Sequence variants of a minibinder against an Aha1-like domain

The target is Activator of Hsp90 ATPase homologue 1/2-like C-terminal domain-containing protein, from Geodermatophilaceae.

Target sequence: MTADGTDPDPVTRRGTVTRTADGRQRLEFRRSWPDPVEDVWAALTEPGRMVRWIGTYDGERAVGATGTFTMTQEEEQVGEPMTIRECDPPHRLVVEWTQQETEDWSVALDLWSEGGRTWLRFVQVFPADADVTDFAMGWHWYLEKFGAEVSGDPAPGDWDAFLAGTGPVYGRG

Starting binder sequence: SEAERRAYELMRKVPKMNWGMIVRAFEDYKELVAAGASPAELRAAAEKALKLLRQAKRRLEPATYEGLESYFESLL

The predicted pose of the binder on its target:
């Protein structure tokens, strides 16, 4: 059990990419913490928690609503539309970034209790010809920040150091 | 070059989820230049960088987008 979710090795924490039956690409991350599922859900969804690891959502907080998501943890903080597709506290959140014309992206996050731990499954599906590697690294970075919010561990503070340490896991270097 | 340095400065402003794809595409272009790749290969690599930049447009301030677009177009 000591290697689950708390292992600092980037190989064990990496996103994995598989092919769906229709040839699309499925990026998945798995993480776990000893914290209760309600506490991990709070880190994922509460405005005062979200702002510390990724950003803000301004708008109606209801399934089917579209609000403005702003990644306040970036240097430039540009708001973009985000629709809440599913929300079943404290277990499931599906959000969708409405893209122009050619793609809508959705991220599915599932939380559950198992073996005295809260598990997270993060899933995003991409077109067959997408270059998923750099999306995976971006989500890996933000999931490290999320984990730090959940556990109180130090967040990664230096993107260049993150790339040097984690890039090789994804074939960067 | 000064134009390349400014392009890297602008690339730092791209969100992390889009940054790697755009930077990787530009680095691939540079590797092809160093390898003496054909003009068709160089154009294809520059066009890929532009495509990825355009997909990120909604996540960028206009000045950042326009600066990177202008630079990548200059590589065609």
């Amino acid at each position: 059990m000591t290697a689950d979710g708390t292992d600092p090795d980037p190989v064990t924490r990496r996103g994995t990419v598989t092919r769906t039956a229709d040839g699309r690409q499925r990026l998945e991350f798995r993480r776990s913490w000893p914290d209760p599922v309600e506490d991990v859900w709070a880190a994922l969804t509460e405005p005062g928690r979200m702002v510390r690891w990724i950003g803000t959502y301004d708008g109606e907080r209801a399934v089917g609503a579209t609000g403005t998501f702003t990644m306040t943890q970036e240097e430039e903080q540009v708001g973009e539309p985000m629709t809440i597709r599913e929300c079943d506290p404290p277990h499931r959140l599906v959000v969708e970034w409405t893209q122009q014309e050619t793609e809508d992206w959705s991220v599915a996050l599932d939380l559950w209790s198992e073996g005295g731990r809260t598990w997270l499954r993060f899933v995003q599906v991409f077109p067959a010809d997408a270059d998923v590697t750099d999306f995976a690294m971006g989500w890996h970075w933000y999931l490290e920040k999320f984990g730090a919010e959940v556990s109180g561990d130090p967040a990664p503070g230096d993107w260049d150091a993150f790339l040097a340490g984690t890039g090789p896991v994804y074939g960067r270097g | 070059s000064e134009a390349e340095r400014r392009a890297y400065e602008l690339m730092r402003k791209v969100p992390k989820m889009n940054w790697g794809m755009i930077v990787r595409a530009f680095e691939d272009y540079k590797e092809l230049v160093a390898a003496g790749a054909s003009p068709a290969e160089l154009r294809a690599a520059a066009e890929k960088a532009l495509k990825l930049l355009r997909q990120a447009k909604r996540r960028l301030e206009p000045a950042t987008y326009e600066g990177l677009e202008s630079y990548f177009e200059s590589l065609l």

All structures and binding changes described here are computational predictions, not experimental observations.

1. With p.Met17Ile, predicted target engagement is greatly improved relative to the starting binder. In a binder loop, Met17 lies against target Met71, Phe135, Gly138, Trp139 and Tyr142. Isoleucine keeps all but Gly138, while binder Lys16 and Glu61 lose some interactions. The contacts do not explain the gain, although a stiffer, branched side chain may suit this aromatic pocket. This mutant becomes the parent, the design on which further mutations are made.

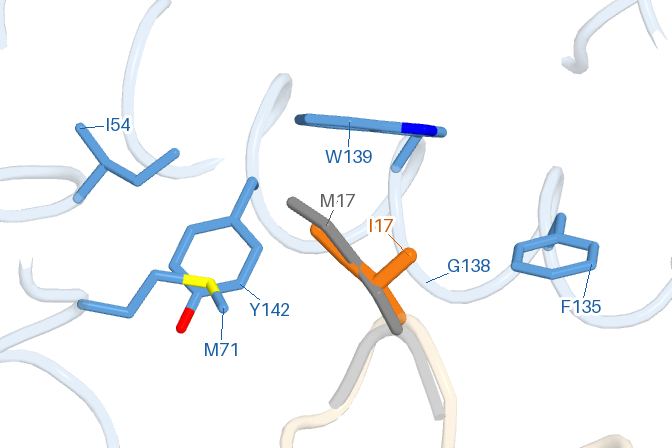
Binder p.Met17Ile, with the old side chain in gray, the new in orange, and target residues including Met71, Phe135, Trp139 and Tyr142 in blue. Only one of the repeated predictions is pictured each time, with dashes for its possible hydrogen bonds; the text goes by what most predictions agree on, which may be fewer bonds.

2. The model places p.Lys16Arg/p.Lys51Arg below the parent. At loop position 16, arginine reproduces lysine's backbone hydrogen bond and salt bridge to target Glu74 and its packing against Trp141 and Trp159. Position 51, in binder helix 3, has no stable target contact either way. The contacts leave the decline unexplained, and neither mutation is kept.

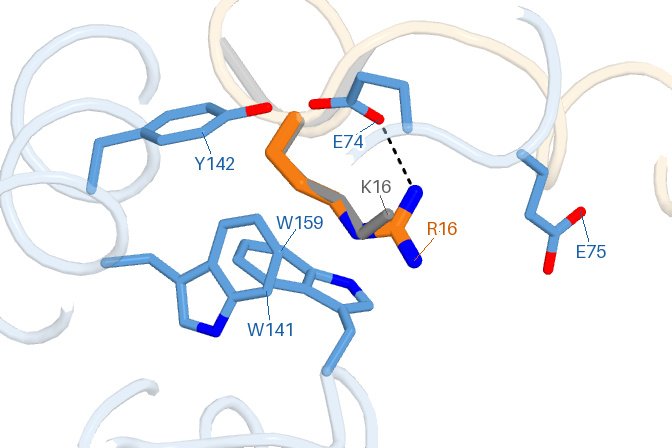
Binder p.Lys16Arg beside target Glu74, Trp141 and Trp159.

3. With p.Trp19Asp, the binder is predicted to bind far worse. Trp19, in helix 2, covers target Met137, Trp159, Leu163 and Arg172, whereas aspartate makes no lasting contact. Salt bridges from binder Lys13 to target Glu76 and binder Arg24 to target Asp134 also disappear. Uncovering this largely hydrophobic patch without replacement packing probably accounts for the loss.

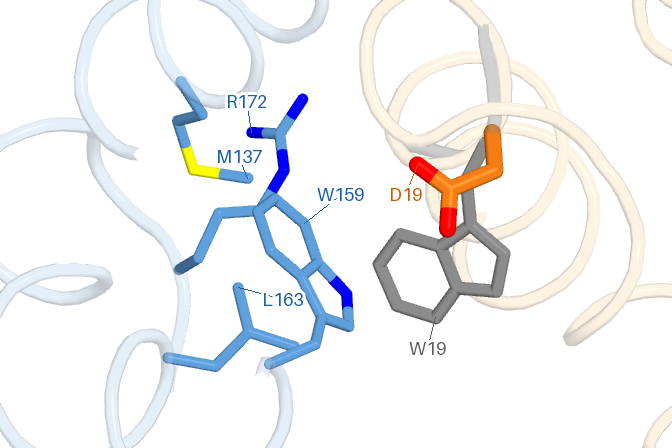
Binder p.Trp19Asp with target Met137, Trp159, Leu163 and Arg172.

4. According to the model, p.Arg58Ala/p.Glu61Ile likely has little effect on binding. Both sites are in the loop before binder helix 4. Alanine gives up arginine's packing against target Pro81 and Gln100, and isoleucine retains target Glu76 but loses Val78. The lost contacts appear dispensable, unless the mutations offset each other. The parent is unchanged.

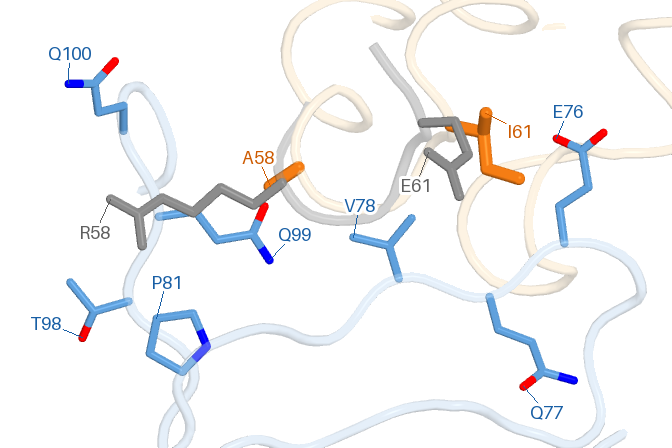
Binder p.Arg58Ala/p.Glu61Ile near target Glu76, Val78, Pro81 and Gln100.

5. With p.Gly20Asp in place, the modelled binder plausibly binds worse. Gly20, in helix 2, makes a backbone hydrogen bond to target Arg172. Aspartate forms a salt bridge with that arginine and touches target Met137, but also sits close to target Asp134. Repulsion between the carboxylates may outweigh the added contacts, and glycine stays.

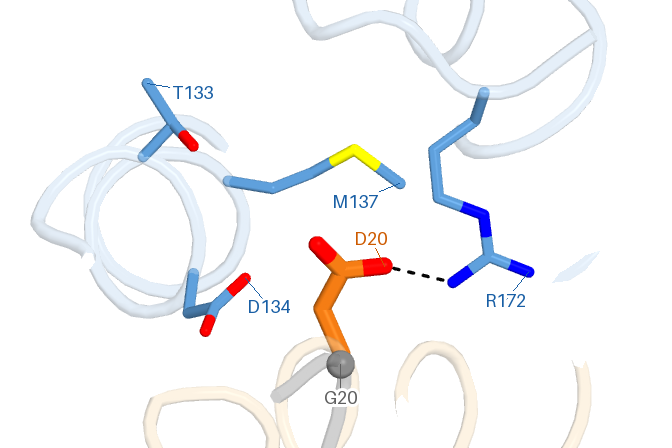
Binder p.Gly20Asp with target Asp134, Met137 and Arg172.

6. The p.Met21Ala mutant is predicted to bind more strongly than the parent. Met21, in helix 2, rests against target Asp134 and Phe135. Alanine touches only Phe135, and binder Arg24 now packs against Asp134. A smaller side chain may let the helix settle more comfortably. The new parent carries p.Met17Ile/p.Met21Ala.

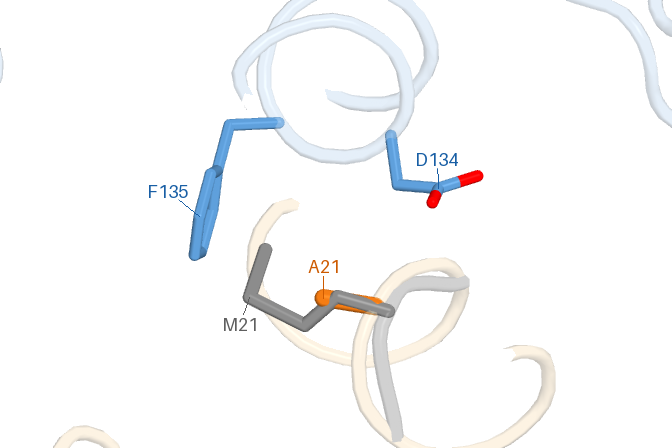
Binder p.Met21Ala beside target Asp134 and Phe135.

7. Computed target engagement with p.Arg58Ser is comparable to the parent's. The loop arginine contacts target Pro81 and Gln100 and hydrogen-bonds to the Thr98 backbone. Serine instead hydrogen-bonds to target Glu80, apparently an even exchange, and is not carried forward.

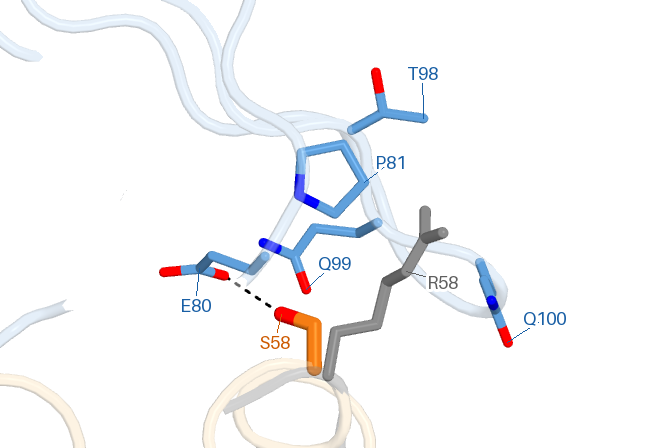
Binder p.Arg58Ser with target Glu80, Pro81, Thr98 and Gln100.

8. The prediction places p.Arg59Lys level with the parent. Lysine loses this loop position's contact with target Trp105 but preserves the packing and salt bridge with target Glu80. Either positive side chain therefore seems adequate, and the parent keeps arginine.

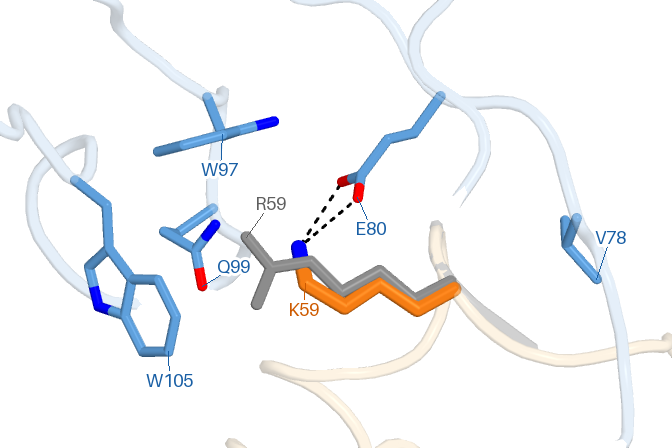
Binder p.Arg59Lys near target Glu80 and Trp105.

9. With p.Lys13His/p.Glu27Tyr, predicted binding ends up far worse. In binder helix 1, histidine replaces lysine's salt bridge to target Glu76 with a hydrogen bond. In helix 2, tyrosine loses glutamate's salt bridge to target Arg172 and finds no steady partner. Removing these charge pairs may explain the drop, but the two effects cannot be separated.

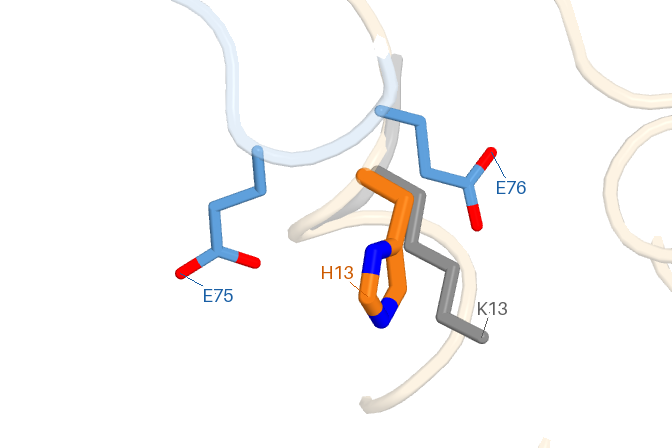
Binder p.Lys13His beside target Glu75 and Glu76.

10. The model suggests that p.Arg24Asn leaves binding about the same. Arg24, in helix 2, forms a salt bridge with target Asp134 and a hydrogen bond to the Tyr170 backbone. Asparagine hydrogen-bonds to Asp134 and touches target Arg172. Binder Trp19 loses some packing, and binder Glu27 loses its salt bridge to Arg172, suggesting that this pair is not essential. The parent stands.

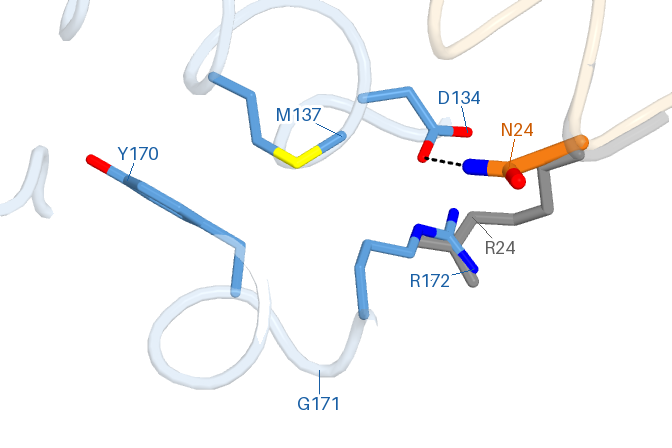
Binder p.Arg24Asn with target Asp134, Tyr170 and Arg172.

11. With p.Arg12Lys in place, the binder is expected to bind about as well as before. Arg12, in helix 1, pairs with target Asp160, whereas lysine only grazes target Glu75. That salt bridge seems to contribute little, and the mutation is not adopted.

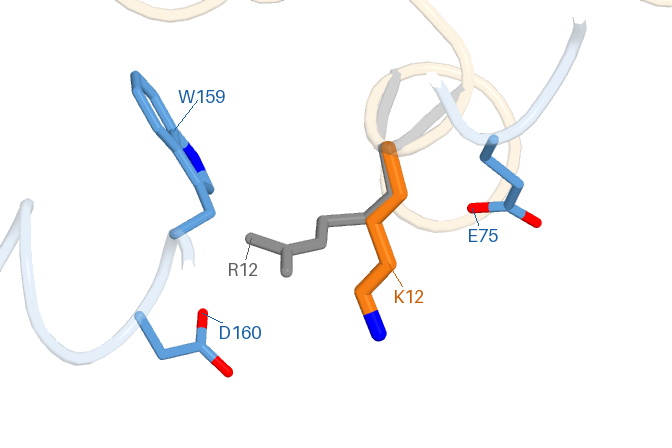
Binder p.Arg12Lys near target Glu75 and Asp160.

12. The p.Arg58Tyr mutant is computed to bind about as strongly as the parent. Tyrosine gives up target Pro81 and the hydrogen bond to Thr98, instead lying against Thr98 and Gln100 and hydrogen-bonding to the latter. This loop site appears to accept both small and large side chains. Arginine remains.

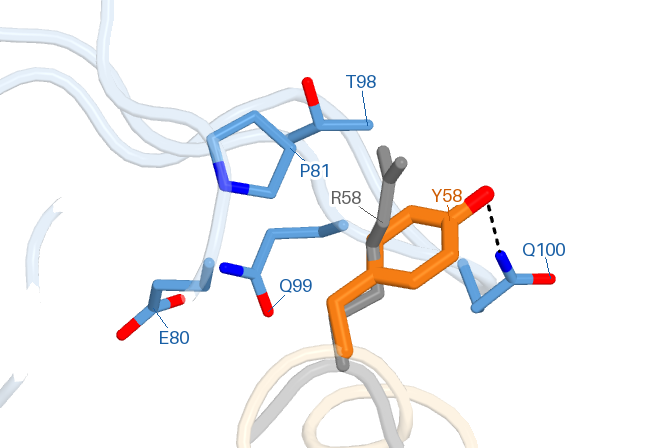
Binder p.Arg58Tyr with target Pro81, Thr98 and Gln100.

13. With p.Arg59Tyr, predicted engagement is reduced relative to the parent. Tyrosine reaches target Met71 and hydrogen-bonds to Glu80, but loses the Glu80 salt bridge and the Trp105 contact. Since lysine loses Trp105 without penalty, the missing positive charge is the likelier cause.

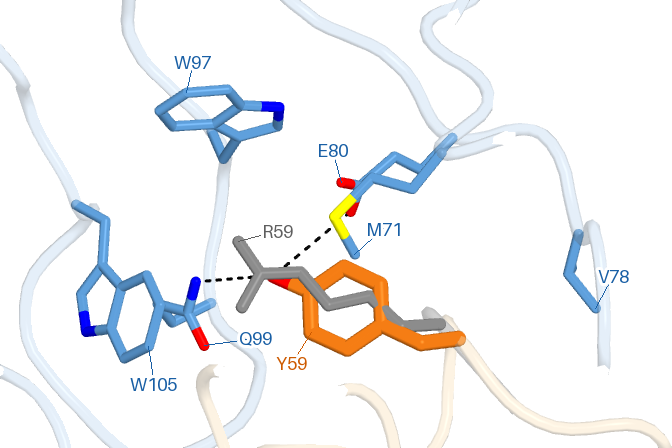
Binder p.Arg59Tyr beside target Met71, Glu80 and Trp105.

14. The model ranks p.Lys13Gln/p.Arg59Leu below the parent. Glutamine still touches target Glu76 and leucine still touches target Glu80, but neither neutral residue can form the original salt bridge. This fits a preference for positive charge opposite these glutamates, although neither mutation is tested alone.

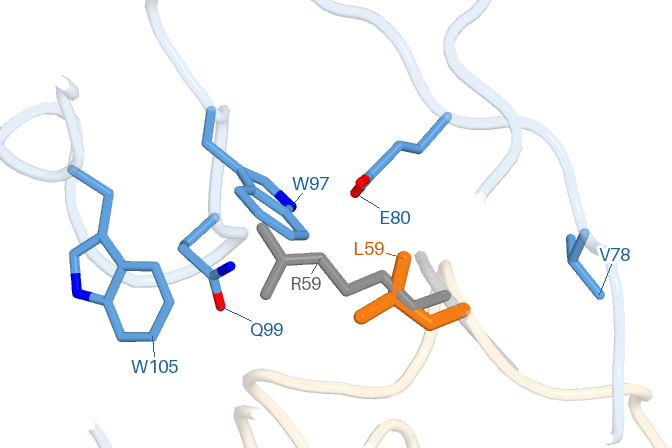
Binder p.Arg59Leu with target Glu80 and Trp105.

15. With p.Arg54Asn/p.Leu60Trp, modelled binding ends up worse. Arg54, in binder helix 3, only brushes target Glu101, as does Leu60, in the following loop, with target Val78. Their replacements add equally faint contacts with target Gln100 and Glu76, respectively. These marginal contacts do not explain the decline, and the parent is retained.

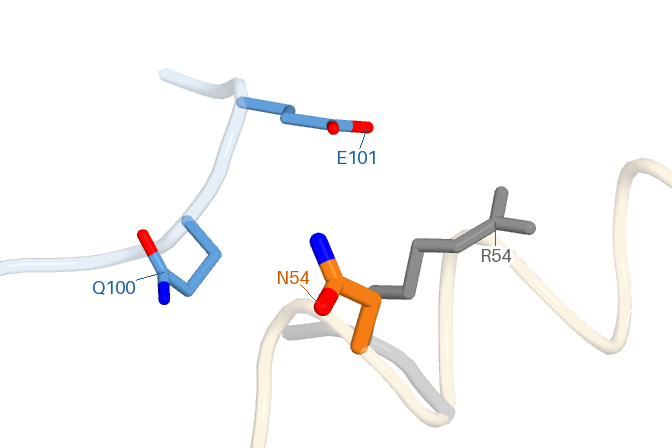
Binder p.Arg54Asn near target Gln100 and Glu101.

16. According to the model, p.Trp19Gln/p.Gly20Val likely enhances binding. In helix 2, glutamine trades tryptophan's broad packing for a hydrogen bond to target Trp159. Valine packs against target Asp134, Met137 and Trp159, where glycine had only glancing contacts, and binder Ala21 gains contact with Asp134. Valine may supply the nonpolar cover missing in p.Trp19Asp without the charge of p.Gly20Asp, but the gain can be assigned only to the pair. Both mutations are kept.

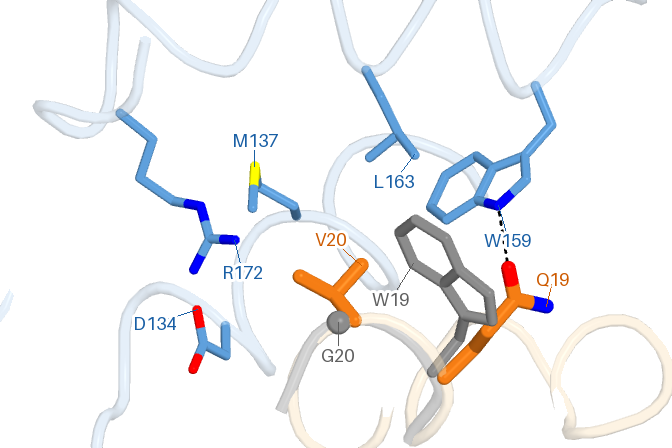
Binder p.Trp19Gln/p.Gly20Val with target Asp134, Met137, Trp159 and Leu163.

The best design overall is p.Met17Ile/p.Trp19Gln/p.Gly20Val/p.Met21Ala. It is predicted to bind far better than the starting binder, with a confidently modelled interface.

Final binder sequence: SEAERRAYELMRKVPKINQVAIVRAFEDYKELVAAGASPAELRAAAEKALKLLRQAKRRLEPATYEGLESYFESLL

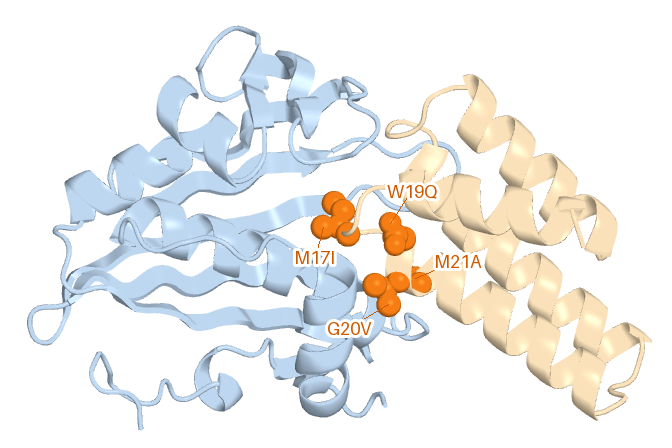
The final complex, with the target in pale blue, the binder in pale orange and side chains that differ from the start as orange spheres.

The predictions favor a compact nonpolar center flanked by positive charges. At binder position 17, isoleucine is strongly preferred to methionine in the pocket around target Met71, Trp139 and Tyr142. At position 21, the smaller alanine is preferred beside target Phe135. Target Met137 and Trp159 appear to need nonpolar cover, from binder Trp19 or, better, Val20 paired with Gln19. Opposite the target's acidic stretch, the predictions favor arginine or lysine at binder position 59 for Glu80. On the weaker evidence of double mutants, they also favor lysines at 13 and 16 for Glu76 and Glu74. Binder positions 12, 24 and 58 tolerate the replacements tried. The changes to avoid are aspartate at 19 or 20, loss of positive charge at 59 and, less certainly, loss of positive charge at 13.